User: How does a nanobody grip a patch made mostly of beta strands, where small and greasy side chains lie among charged ones and backbone groups need hydrogen-bond partners? My target is a transglutaminase family protein.

Target sequence: MLAIRHETIYRYTAPLTYTIQQLRLTPRHDAHQHIKAWDITTGGRCHAFIDAYGNASHTLTVNGRHNEVRIVAQGLVDVAPLYCGRLPARESLSPLVFTVPTGLTEPTDAVRQFASQHLGTGARSGALMALADAIRGSVMYQSGATGVTTTATDALRLGYGVCQDHAHLFLACCHSQDIPARYVSGYIHAGDTDHAESHAWVDVWVDDVDFSGWVSIDVTHAQFTGAMHCRLAIGRDYDSAAPVRGVRHGGGTETLTVRVDVASA

Starting nanobody: QLQLVETGGGLVKPGGSLRLSCVVSGFTISNYIWAWVRQAPGKELEWVSSINTDDTAKYYEDSVKGRFTISTDNAKNTLYLQMSSLKPEDTAVYYCARLNFYADIETYWGQGTQVTVSS

Predicted starting complex, target first:
Amino acid sequence: MLAIRHETIYRYTAPLTYTIQQLRLTPRHDAHQHIKAWDITTGGRCHAFIDAYGNASHTLTVNGRHNEVRIVAQGLVDVAPLYCGRLPARESLSPLVFTVPTGLTEPTDAVRQFASQHLGTGARSGALMALADAIRGSVMYQSGATGVTTTATDALRLGYGVCQDHAHLFLACCHSQDIPARYVSGYIHAGDTDHAESHAWVDVWVDDVDFSGWVSIDVTHAQFTGAMHCRLAIGRDYDSAAPVRGVRHGGGTETLTVRVDVASA
Amino acid sequence: QLQLVETGGGLVKPGGSLRLSCVVSGFTISNYIWAWVRQAPGKELEWVSSINTDDTAKYYEDSVKGRFTISTDNAKNTLYLQMSSLKPEDTAVYYCARLNFYADIETYWGQGTQVTVSS
Repeated sequence: MLAIRHETIYRYTAPLTYTIQQLRLTPRHDAHQHIKAWDITTGGRCHAFIDAYGNASHTLTVNGRHNEVRIVAQGLVDVAPLYCGRLPARESLSPLVFTVPTGLTEPTDAVRQFASQHLGTGARSGALMALADAIRGSVMYQSGATGVTTTATDALRLGYGVCQDHAHLFLACCHSQDIPARYVSGYIHAGDTDHAESHAWVDVWVDDVDFSGWVSIDVTHAQFTGAMHCRLAIGRDYDSAAPVRGVRHGGGTETLTVRVDVASA
Repeated sequence: QLQLVETGGGLVKPGGSLRLSCVVSGFTISNYIWAWVRQAPGKELEWVSSINTDDTAKYYEDSVKGRFTISTDNAKNTLYLQMSSLKPEDTAVYYCARLNFYADIETYWGQGTQVTVSS
């Protein structure tokens, strides 16, 4: 059981006339992940919808003059363990939807060379875990080293990044070999800290001897995901899976504060 | 000070119905996430249902889905659990709870109300 509180605050140096945000802040519900309680509190109006990837989503609008937008998502999610990261069957989308790179996951020559050095033949769990470990060794985790527009190639060249960059590089490597792979946004409880942060990882389509399907891998920690990972959204990259994304008119300079607390309940 | 008072329990035959009420004092019910939990004799506490702050999301344990309905009445500051098609395995003490997820998980409980489903 995971207890989650995620607060996102935008502050502005001048008033806005309106704000429009897309929220992907509802955990996915399936055989391994069950929502027990969930709430999204905002200062505006939310309209629920399901996006093209099956993510439970909202459009948030805030009307009238304001200089702050505050979004709080919180609740309880029961997450079962996974056997070697194997996800339960049955999604409506073909895995082949997730073979097409984006600008953020483009497999350049540098990425193709990296992938060829660290992937064996076939889309096997062992080879894909070795790739995750190689990425962790080649792109050292460093907060603030990269931005939301950093590509997989940029992160590989820089040698520093965060969970988003690890995920994008993994996707780029998989796509260079026509292996279906997708971006996952969510939460993690890291175990030996007082709180955990929002996180990003990957699902990859594997073809093991005894299993063919989606396997979920936390690239940053070089491990399969499990009962300490709560899934929010899937997409092709950060842009299609981001928890909060939007536009505004006015407001001057924007300051963003994000606070995430994840606890074992 | 917070007070949670559960009422509406009693003895009912299988297939029967009850409505549980939880009257809340000291807090505005629409500002919080609420749950019903139950404890059968000799069993651990079991989460039954929850409702978010604006009543747009309601969650149910699989064994009660389709039979139980959680709701609120903001004017009466009261949480409800409508139970129908009751089964002997629904026999338990039922508690209403206020859920809190900030820094420390803090759950406030009522005294509970007994529900007995028996022939």

Reply: It has to cover the nonpolar surface while compensating the polar groups that lose their water. All structures and outcomes here are computed predictions, not measurements. Numbering runs sequentially along each chain, without an antibody scheme. Each design is compared with the best so far, the incumbent, and a swap carries forward only if it ranks higher.

User: What does Phe101Asn do in the binder's CDR3?

Reply: Phe101 lies against the target's Gln74, Gly75 and Leu76. With asparagine, predicted binding is far weaker, and no reliable binding arrangement emerges. Glycine leaves room for a ring to lie against the strand, and a small amide probably cannot cover that surface.

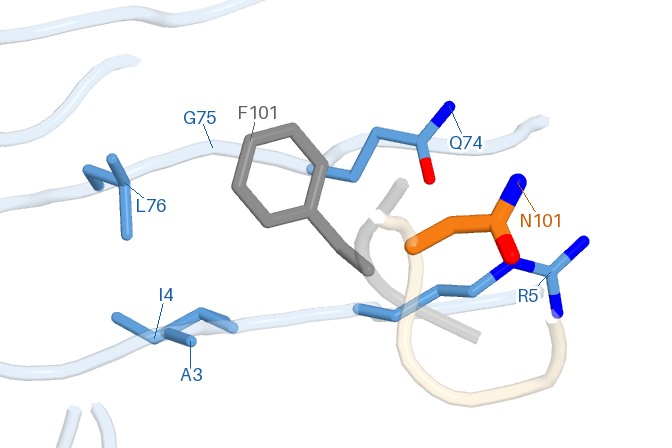
Phe101Asn overlaid on the earlier pose near target Gln74, Gly75 and Leu76, with the old side chain gray, the new one orange and target residues blue. Throughout, dashed lines are the polar contacts of just the one model drawn; the text counts only contacts that most of the models share.

User: And Asn52Thr, in CDR2?

Reply: Asn52 rests against target Asp39. The design ranks lower, and its placement on the target is uncertain. Threonine branches close to the backbone and may fit this spot less well than the amide.

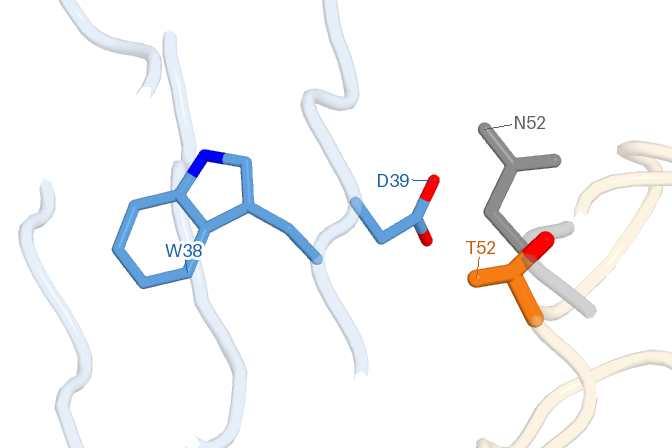
Asn52Thr beside target Trp38 and Asp39.

User: What about Leu99Arg in CDR3?

Reply: Leu99 only grazes the target's Ala37 and Leu76. Predicted affinity decreases sharply, with no dependable docking. A long, charged side chain is probably hard to accommodate beside these nonpolar residues, even where leucine makes little contact.

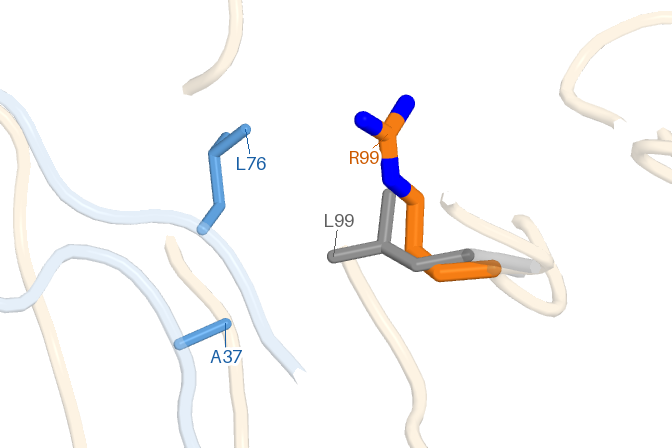
Leu99Arg with target Ala37 and Leu76.

User: How does Ile33Tyr fare in CDR1?

Reply: Ile33 touches target Asp39. The tyrosine design is predicted to bind much worse and finds no convincing position. The larger ring may crowd the target strand.

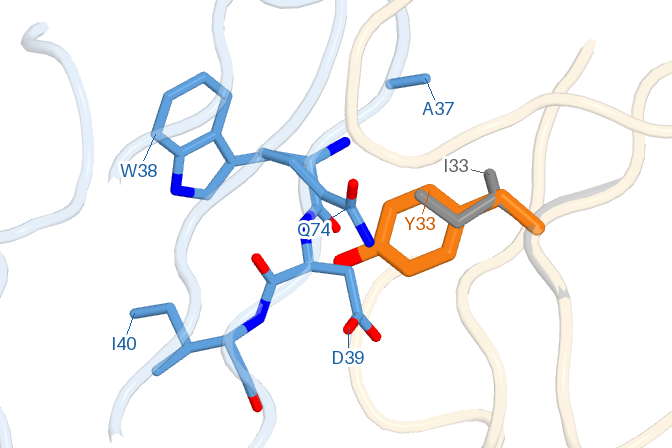
Ile33Tyr superimposed on the earlier pose, near target Trp38, Asp39 and Gln74.

User: What happens with Ile105Phe?

Reply: This CDR3 isoleucine contacts target Ala3 and Ala265. Predicted affinity increases, so Ile105Phe joins the incumbent. The ring meets target Ala3 and Ala263. Alanines offer a low, nonpolar surface, which a broad ring plausibly covers better.

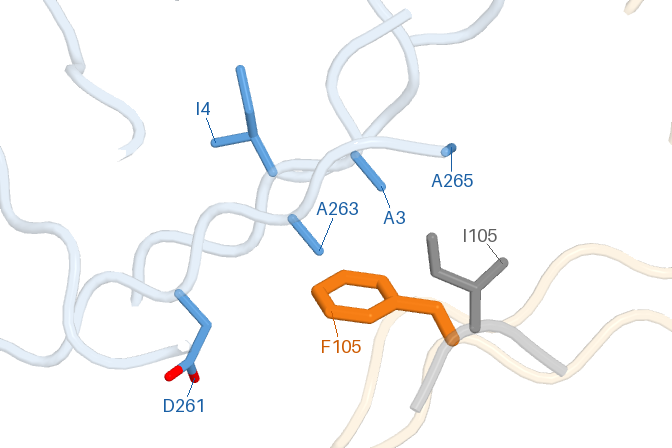
Ile105Phe among target Ala3, Ala263 and Ala265.

User: What does Asn52Tyr do?

Reply: It replaces the CDR2 asparagine next to target Asp39. This design ranks far lower, and the complex is poorly defined. As threonine also loses ground, the position seems sensitive to shape, with bulk especially costly.

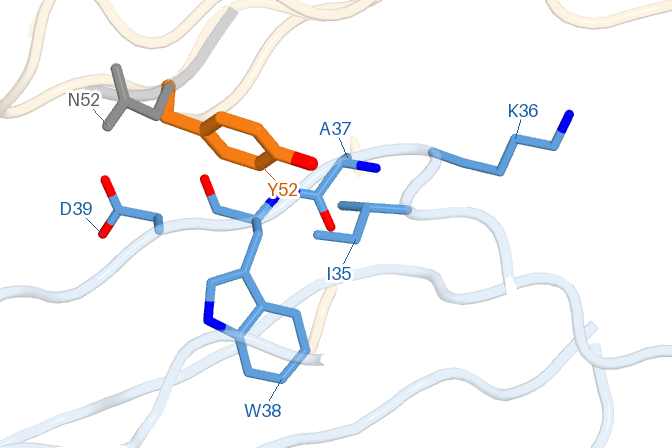
Asn52Tyr placed on the earlier pose, alongside target Ile35 through Asp39.

User: And Phe105Met?

Reply: The incumbent's ring covers target Ala3 and Ala263. Predicted binding is much weaker with methionine, which keeps no consistent contact with the target. Greasiness alone seems insufficient: isoleucine and phenylalanine are both less flexible, and both reach the alanines.

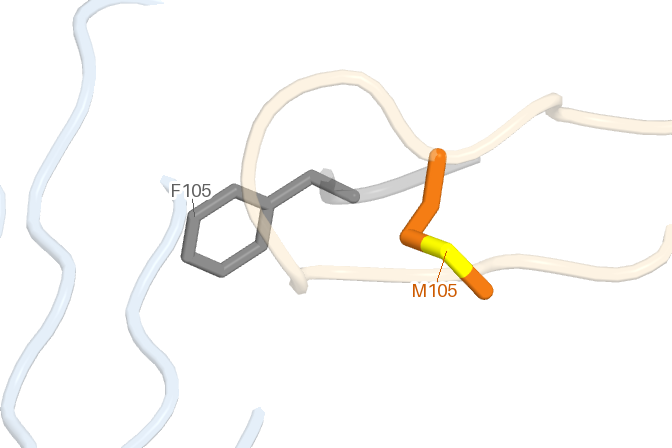
Phe105Met with the old binder overlaid on the new pose and no target residue near enough to draw.

User: What comes of Tyr59Val in CDR2?

Reply: Tyr59 spans the target's Ile35, Lys36, Ala37 and Trp38. The swap brings a large decrease in predicted affinity and leaves the docking unresolved. Valine is probably too short to lie along that stretch of strand.

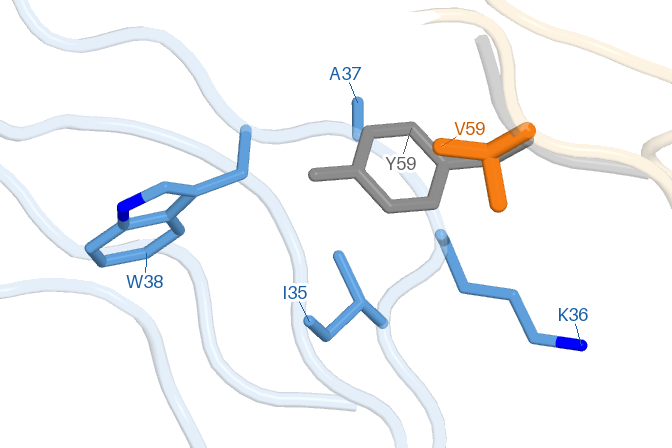
Tyr59Val overlaid on the earlier pose beside target Ile35, Lys36, Ala37 and Trp38.

User: How about Asn52Ser?

Reply: Again the starting point is asparagine against target Asp39. Serine is predicted to bind worse. It still touches Asp39, and binder Ile33 gains contact with target Gln74, so the contacts do not explain the loss. Asparagine outranks smaller, branched and larger replacements, which suggests its amide has a useful reach and shape.

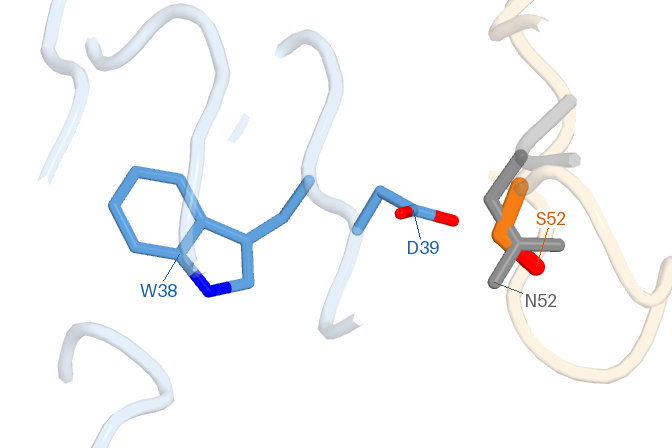
Asn52Ser next to target Trp38 and Asp39.

User: What does Phe101Arg do?

Reply: It removes the CDR3 ring from target Gln74, Gly75 and Leu76. The design ranks far lower, without a trustworthy placement. Neither a small polar residue nor a long charged one substitutes here, pointing to a need for flat, nonpolar packing. The target's nearby Arg5 may also repel arginine.

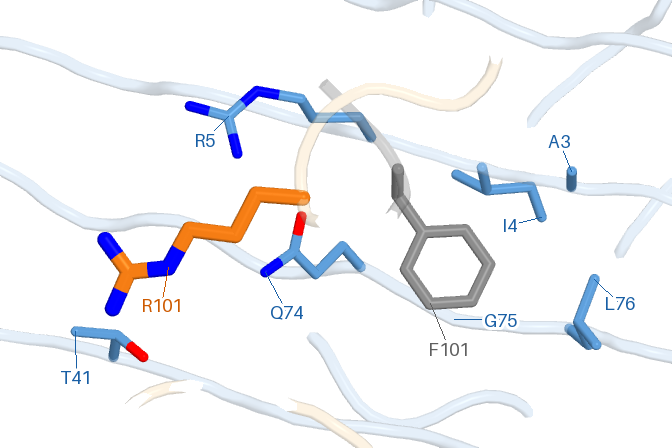
Phe101Arg set on the earlier pose near target Arg5, Gln74, Gly75 and Leu76.

User: And Ser50Gly in CDR2?

Reply: Ser50 hydrogen-bonds to the backbone of target Lys36 and touches Ala37. Predicted binding becomes far weaker, and no clear binding mode remains. Losing the hydroxyl probably removes that bond, and glycine may also loosen the binder's backbone.

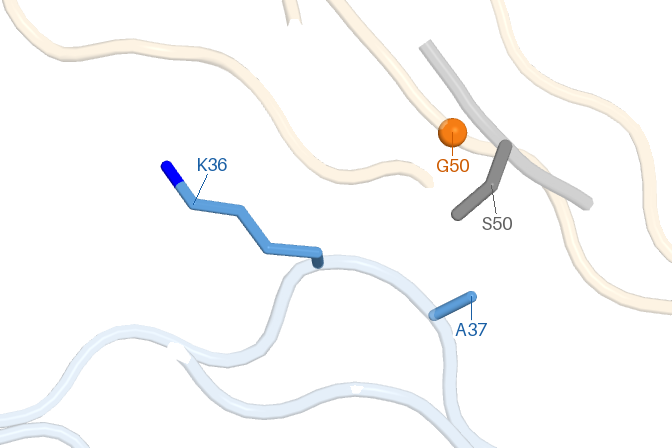
Ser50Gly facing target Lys36 and Ala37.

User: What about Thr107Val?

Reply: Thr107, in CDR3, has no persistent contact with the target. Predicted affinity increases greatly, making Ile105Phe + Thr107Val the incumbent. Valine makes no lasting target contact either, but elsewhere binder Glu61 gains a salt bridge to target Lys36, binder Ile33 reaches target Gln74, and binder Phe101 reaches target Arg5. Trading a hydroxyl for a methyl may settle the base of the loop and adjust how the nanobody sits, though that is an inference.

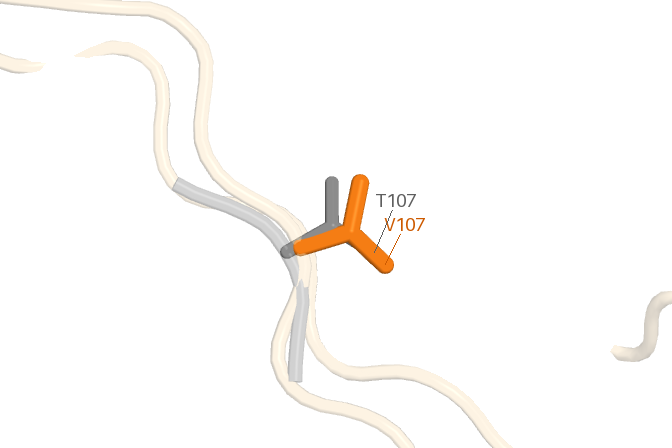
Thr107Val, with no target residue close enough to show.

User: How does Thr53Lys fare in CDR2?

Reply: Thr53 sits against target Asp39, hydrogen-bonding through both backbone and side chain. The lysine design ranks higher and becomes the incumbent. It keeps the backbone bond and the packing, but loses the side-chain bond and binder Ile33's contact with target Gln74. Positive charge may ease the repulsion between binder Asp54 and target Asp39, although no new salt bridge is predicted.

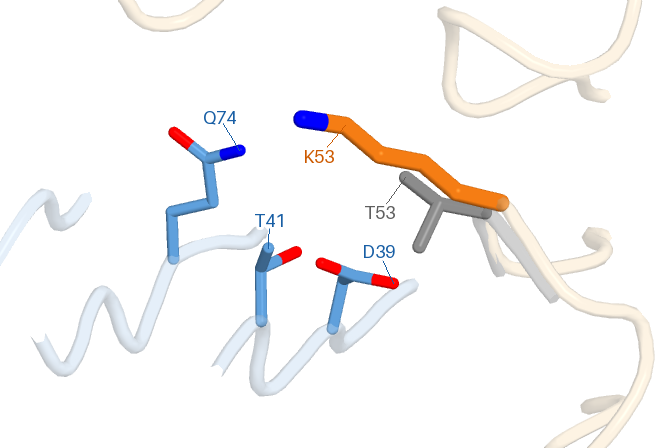
Thr53Lys near target Asp39, Thr41 and Gln74.

User: What happens with Trp34Met in CDR1?

Reply: Trp34 does not consistently touch the target. Predicted binding is weaker after the swap. Methionine makes no stable contact either, so the interface offers no explanation. The tryptophan may support the loops from within the nanobody.

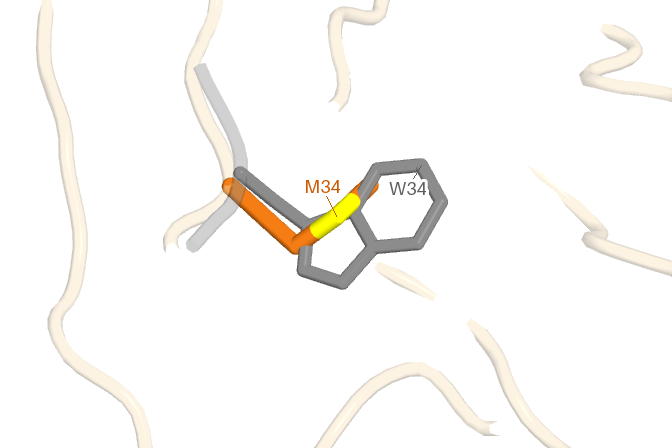
Trp34Met, with no target residue within drawing distance.

User: And Tyr102Asp in CDR3?

Reply: Tyr102 leans on target Arg5. This design is predicted to bind far worse. Aspartate forms a salt bridge with Arg5 and binder Ile33 regains target Gln74, while the binder's framework Trp47 loses target Met1. The charge pair probably fails to repay the lost ring packing and the cost of stripping water from a carboxylate.

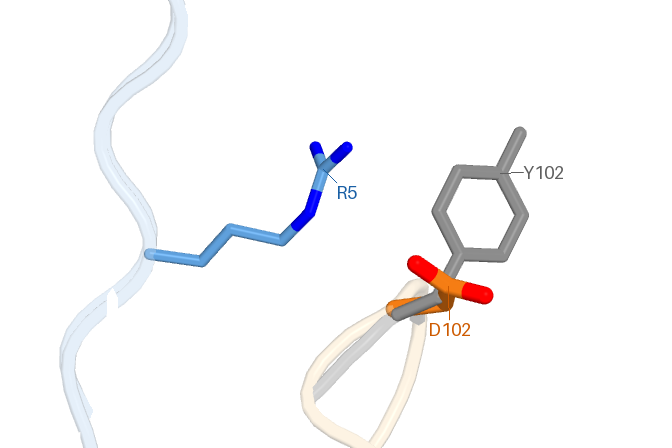
Tyr102Asp beside target Arg5.

User: What does Tyr102His do?

Reply: It replaces the same tyrosine against target Arg5. Predicted affinity is essentially unchanged, and the incumbent keeps tyrosine. Histidine only brushes Arg5, so close packing there may matter less than keeping a ring or avoiding negative charge.

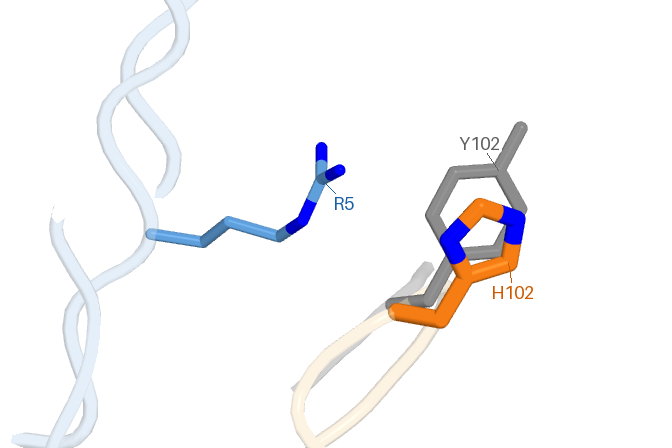
Tyr102His beside target Arg5.

User: Which design ranks highest overall?

Reply: Thr53Lys + Ile105Phe + Thr107Val is predicted to bind far better than the start, and its interface is modelled with confidence.

Its sequence: QLQLVETGGGLVKPGGSLRLSCVVSGFTISNYIWAWVRQAPGKELEWVSSINKDDTAKYYEDSVKGRFTISTDNAKNTLYLQMSSLKPEDTAVYYCARLNFYADFEVYWGQGTQVTVSS

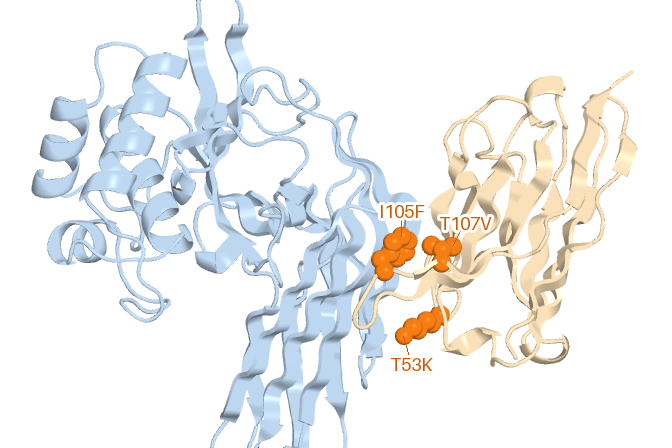
The whole final complex, with the target pale blue, the binder pale orange and the side chains from Thr53Lys + Ile105Phe + Thr107Val as orange spheres.

User: What does this target want from a binder?

Reply: The predictions favor aromatic rings across its strands. Binder Phe101 covers target Gln74 to Leu76 and reaches Ala3 and Arg5. Binder Phe105 meets target Ala3, Leu76 and Ala265 in the final complex, and binder Tyr59 lies along target Ile35, Ala37 and Trp38. At binder position 102, tyrosine or histidine suits target Arg5.

They also favor well-fitted polar groups. Binder Ser50 bonds to the backbone of target Lys36, whose charge pairs with binder Glu61, while the binder's Asn52 and Lys53 join Ile33 around target Asp39. Away from direct contact, the binder ranks higher with Val107 and Trp34.

The predicted liabilities in the binder are tyrosine's bulk at 33 or 52, arginine at 99 or 101, aspartate at 102, glycine at 50, and giving up the ring at 59, 101 or 105.